The binder covered a mostly loop-built surface of (R)-2-hydroxyglutarate dehydrogenase (hgdH) from Acidaminococcus fermentans, where an exposed hydrophobic patch lay among charged side chains. It was a nanobody of 121 residues, numbered here sequentially, like the target, rather than by an antibody scheme. Every structure and binding outcome below was a prediction from a modelled interface, not a measurement.

Target: MKVLCYGVRDVELPIFEACNKEFGYDIKCVPDYLNTKETAEMAAGFDAVILRGNCFANKQNLDIYKKLGVKYILTRTAGTDHIDKEYAKELGFPMAFVPRYSPNAIAELAVTQAMMLLRHTAYTTSRTAKKNFKVDAFMFSKEVRNCTVGVVGLGRIGRVAAQIFHGMGATVIGEDVFEIKGIEDYCTQVSLDEVLEKSDIITIHAPYIKENGAVVTRDFLKKMKDGAILVNCARGQLVDTEAVIEAVESGKLGGYGCDVLDGEASVFGKDLEGQKLENPLFEKLVDLYPRVLITPHLGSYTDEAVKNMVEVSYQNLKDLAETGDCPNKIK

Starting binder: QLQLVESGGGLVQPGGSLRLSCAASGFTFSSYAMAWVRQPHGKGLEYIATISYSGSTTYYSDSVKGRFTISRDNAKNTLYLQMNSLKPEDTAMYYCARTIYVDSGWTYDYKGQGTQVTVSS

Binder residues A33, Y53 and W106 surrounded target V177 and F178, while binder Y53 and S31 formed backbone hydrogen bonds with target V177 and E179, respectively. Each mutant was built from and compared with the reference, the best design up to that point, which was initially the starting binder.

## Mutant 1: Y101W, W106R

With Y101W and W106R included, the binder was predicted to underperform the reference by a wide margin. Binder Y101 had hydrogen-bonded to target D176, and binder W106 had covered target V177, F178 and I209. The mutant could not be placed reliably on the target. Losing the hydroxyl or bringing charge onto the hydrophobic patch may have been responsible, and neither edit was kept.

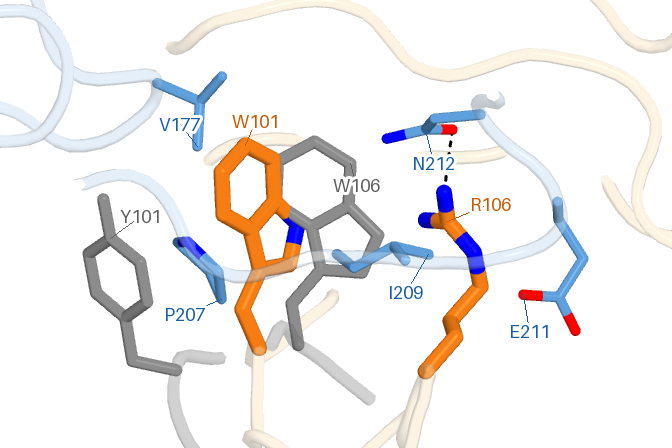
Y101W and W106R near target V177, P207 and I209, with the old binder overlaid on the new pose, old side chains gray, new ones orange and target residues blue. Throughout, dashed lines are the polar contacts of just the one model drawn; the discussion ignores those that don't recur across predictions.

## Mutant 2: T57N, Y101L, W106I

After T57N, Y101L and W106I, predicted binding deteriorated sharply. Binder T57 had only grazed target E175 and L192, whereas both replaced rings had rested against target F178. Shrinking the two together plausibly removed too much packing, although the modelled placement was too uncertain to show this. The reference stood.

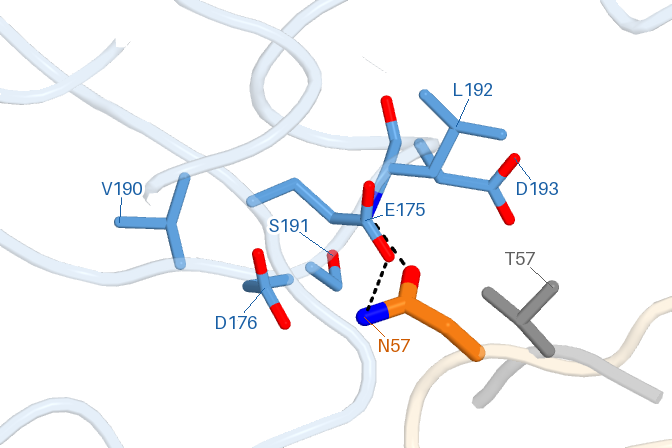
T57N beside target E175, S191 and L192.

## Mutant 3: S56Q, W106K

For S56Q and W106K, the computed change in binding was a large decrease. Binder S56 had merely brushed target S191, so the likelier cause was the charged lysine replacing a ring on the hydrophobic patch. No dependable binding arrangement emerged, and both edits were dropped.

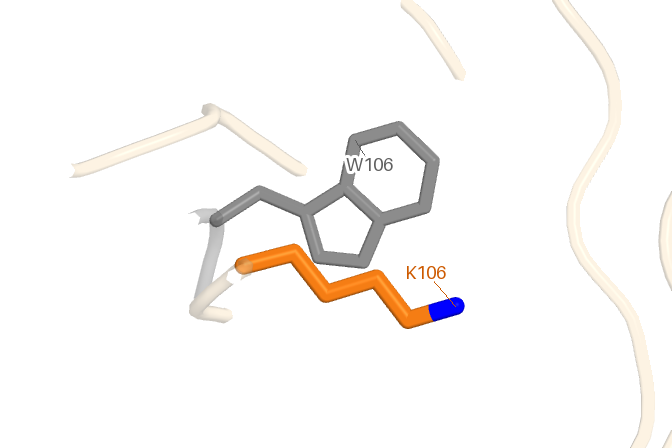
W106K with the old binder overlaid on the new pose and no target residue near enough to draw.

## Mutant 4: W106Y

Carrying W106Y, the modelled complex appeared slightly less stable than the reference. The tyrosine preserved contact with target V177, F178 and I209 and also reached P207, so the contacts did not explain the small loss. A smaller aromatic ring seemed largely tolerated, but tryptophan stayed.

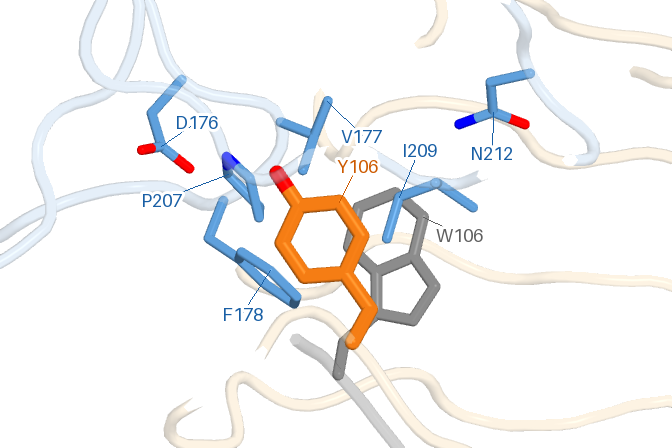
W106Y among target V177, F178, P207 and I209.

## Mutant 5: A33G, T99L, W106K

A33G, T99L and W106K gave a far worse predicted binder. All three original residues had touched target F178, and the mutant found no convincing position. Lysine at binder position 106 again accompanied a large loss, although removing the alanine methyl or enlarging residue 99 could also have disturbed the fit. None was retained.

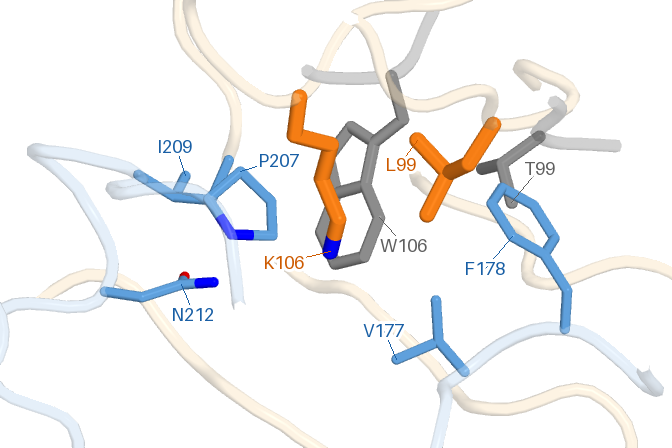
W106K and T99L near target V177, F178 and I209.

## Mutant 6: T57R, Y59F, V102E, W106L

With T57R, Y59F, V102E and W106L in place, the binder was expected to outbind the reference. The long binder R57 formed a salt bridge with target E175 and lay against target L192, both of which threonine had hardly reached. Binder F59 kept target N212 and added V177, and binder Y32 gained contact with target F178.

Binder L106 lost target V177 but held F178 and I209, showing that a ring was not essential there. Binder residue 102 made no lasting contact before or after. The salt bridge was a plausible contributor, though untested alone, and all four edits entered the reference.

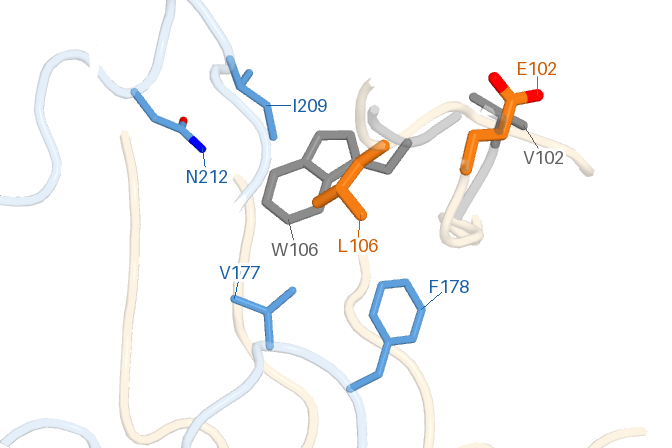
W106L and V102E, with target V177, F178, I209 and N212.

## Mutant 7: F59W, Y101R, D103P

After F59W, Y101R and D103P, predicted binding improved. Binder R101 replaced the hydrogen bond to target D176 with a salt bridge and still leaned on target F178, a double role suited to arginine's charged tip and hydrocarbon stem. Binder W59 kept the same partners, while binder P103 retained target P99 but lost the salt bridge to R100. The new ion pair or larger ring may have outweighed that loss. This mutant became the reference.

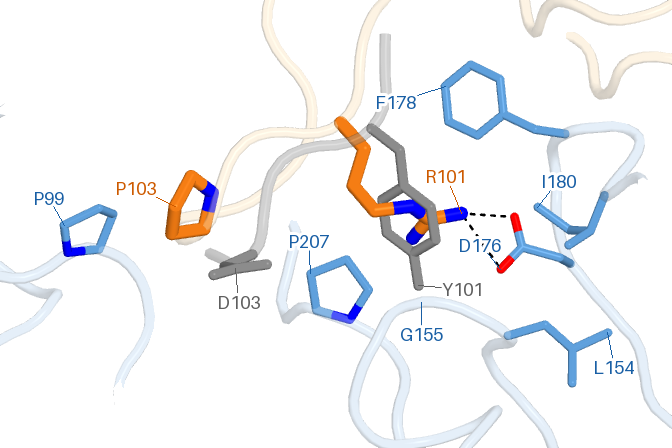
Y101R and D103P near target P99, D176 and F178.

## Mutant 8: A33V, Y53E, R101L, L106V

For A33V, Y53E, R101L and L106V, the predicted change was a steep decrease in binding. Every replaced residue had touched target F178. Leucine could not pair with target D176, and glutamate at binder position 53 may have repelled target E179. Without a trustworthy placement, these remained conjectures. The edits were discarded.

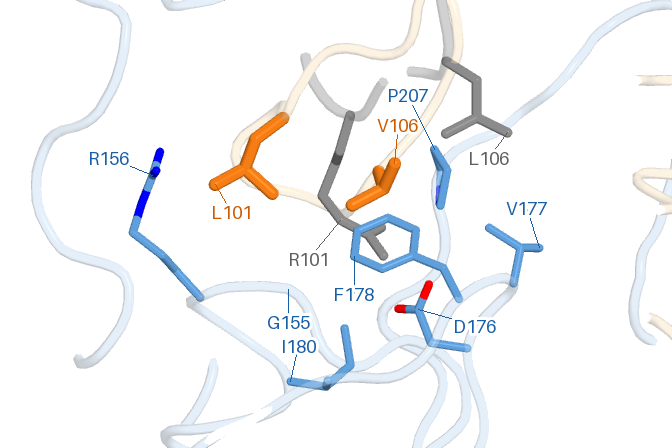
R101L and L106V near target D176, V177, F178 and P207.

## Mutant 9: T50M, E102T, P103D, S104E, L106Y

Carrying T50M, E102T, P103D, S104E and L106Y, the modelled complex appeared slightly more stable than the reference. Binder M50 reached target V177, which threonine had not, and binder D103 restored the salt bridge to target R100. Binder Y106 added target V177 and P207 to leucine's contacts, and binder T99 regained target F178. Binder E104 only skimmed target T80 and F97, while binder T102 made no steady contact. All five edits were carried forward, their individual contributions unresolved.

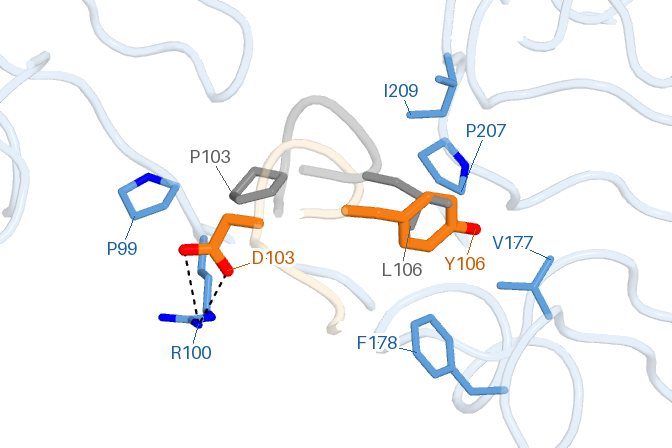
L106Y and P103D with target P99, R100, V177, F178 and P207.

## Mutant 10: S56T, T99M

S56T and T99M gave a slightly better predicted binder. Binder residue 56 had no persistent target contact in either form, and binder M99 met target F178 as threonine had. Flexible, nonpolar methionine may have fitted the ring better, but the unchanged contacts left the cause open. Both edits joined the reference.

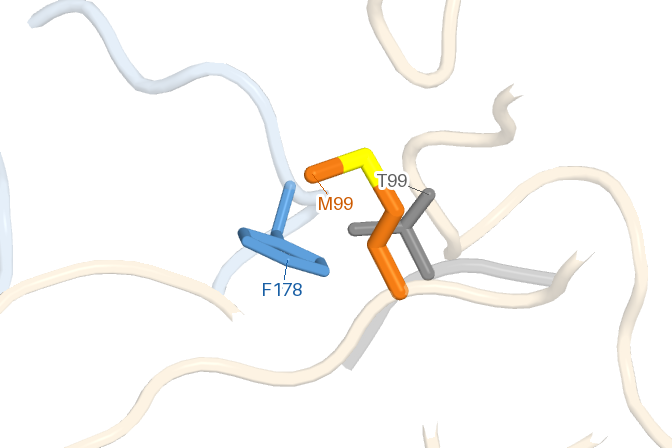
T99M beside target F178.

## Mutant 11: T28D, M50T, D103P

With T28D, M50T and D103P included, the binder was predicted to track the reference closely. Binder D28 gained a salt bridge to target K181 but sat near the like-charged target E179. Binder T50 lost target V177, binder P103 gave up salt bridges to target R100 and R156, and binder Y47 lost its hydrogen bond to target N212. The contacts did not explain why these losses cost so little. The reference was unchanged.

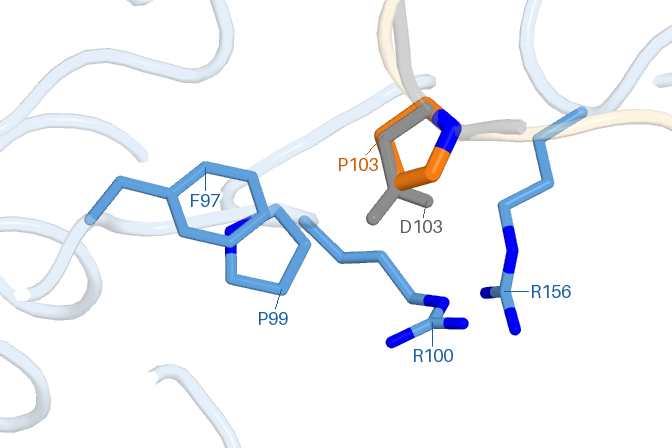
D103P near target F97, P99, R100 and R156.

## Mutant 12: S31Y, Y53K

After S31Y and Y53K, computed binding deteriorated slightly. Both positions kept their backbone hydrogen bonds. Binder Y31 traded a hydrogen bond with target E179 for one with K181. Binder K53 lost target Q189 but gained a salt bridge to E179 and hydrogen bonds to the target backbone at D176 and F178. Contacts also grew elsewhere, so the decline had no obvious source, though stripping water from lysine may have cost more than its new bonds repaid. Neither edit was kept.

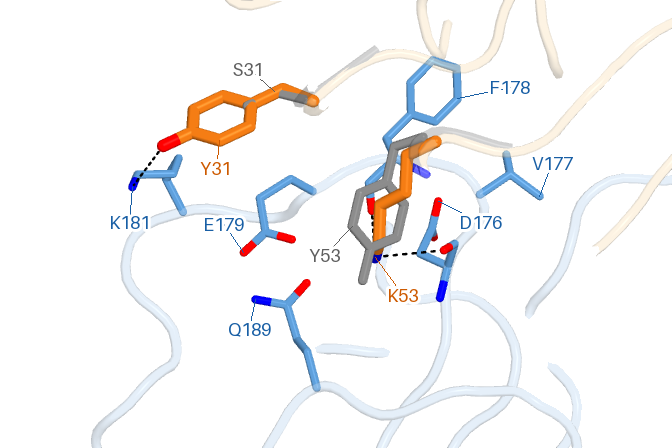
Y53K and S31Y along target V177, F178, E179 and K181.

## Mutant 13: T28D, H41P, T91S

For T28D, H41P and T91S, the predicted change in binding was negligible. Binder positions 41 and 91 did not engage the target. Binder D28 again paired with target K181 while approaching target E179, so attraction and repulsion may have cancelled. The edits were set aside.

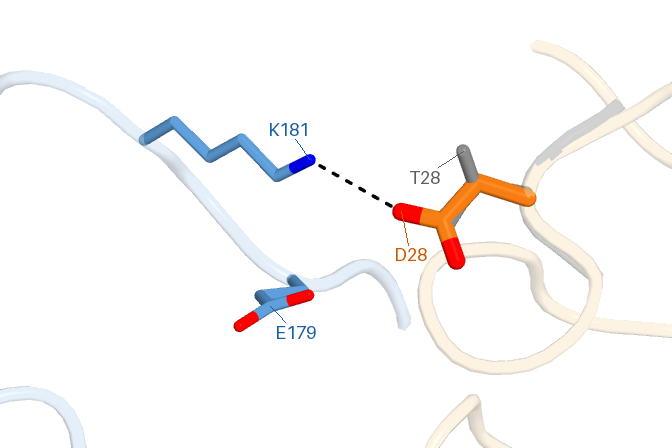
T28D beside target E179 and K181.

## Mutant 14: Y47W, T102V

Carrying Y47W and T102V, the modelled complex appeared about as stable as the reference. Binder W47 stayed against target E211 but lost the hydrogen bond to N212, and binder residue 102 still lacked a steady partner. Binder E104 gained contacts with target A78 and G79 and a salt bridge to R235, perhaps compensating. The reference was retained.

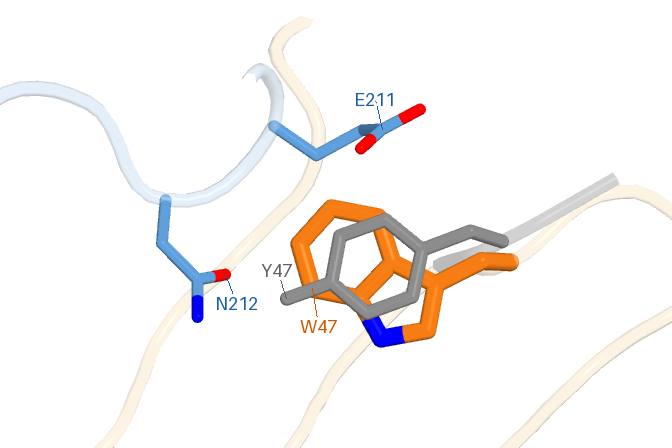
Y47W beside target E211 and N212.

## The resulting design

The best design was mutant 10, predicted to bind far better than the start. Its net edits were T50M, S56T, T57R, Y59W, T99M, Y101R, V102T, S104E and W106Y.

Final binder: QLQLVESGGGLVQPGGSLRLSCAASGFTFSSYAMAWVRQPHGKGLEYIAMISYSGTRTWYSDSVKGRFTISRDNAKNTLYLQMNSLKPEDTAMYYCARMIRTDEGYTYDYKGQGTQVTVSS

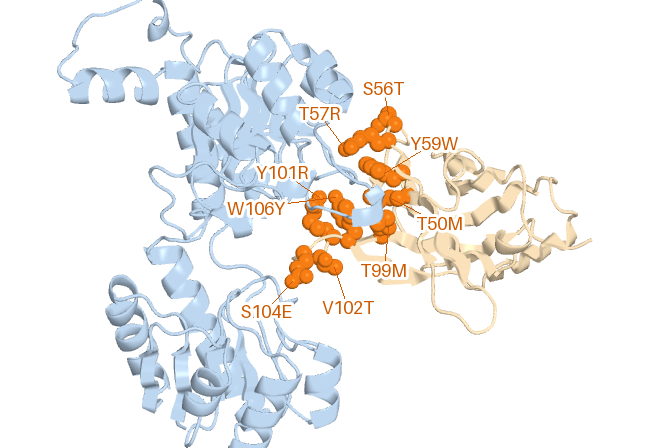
The final complex, with the target pale blue, the binder pale orange and side chains differing from the start as orange spheres.

The predictions favored enclosing target V177 and F178 in nonpolar surface: a small alanine at binder position 33, methionines at 50 and 99, and aromatic rings at 32, 53, 59 and 106, with leucine also workable at 106. Binder S31 and Y53 held the same loop through backbone hydrogen bonds.

Around this core, the favored designs matched the target's charges, with arginines at binder positions 57 and 101 facing target E175 and D176. Binder D103 complemented target R100 and R156 but appeared replaceable, as did the hydrogen bond from binder Y47. Because edits mostly came in groups, these preferences described combinations more securely than single residues.

The predictions disfavored mutants that placed a positive charge at binder position 106, put small aliphatic residues at both 101 and 106, or replaced binder A33 or Y53 alongside other edits. Additional polar contacts at the rim brought no dependable gain in predicted binding.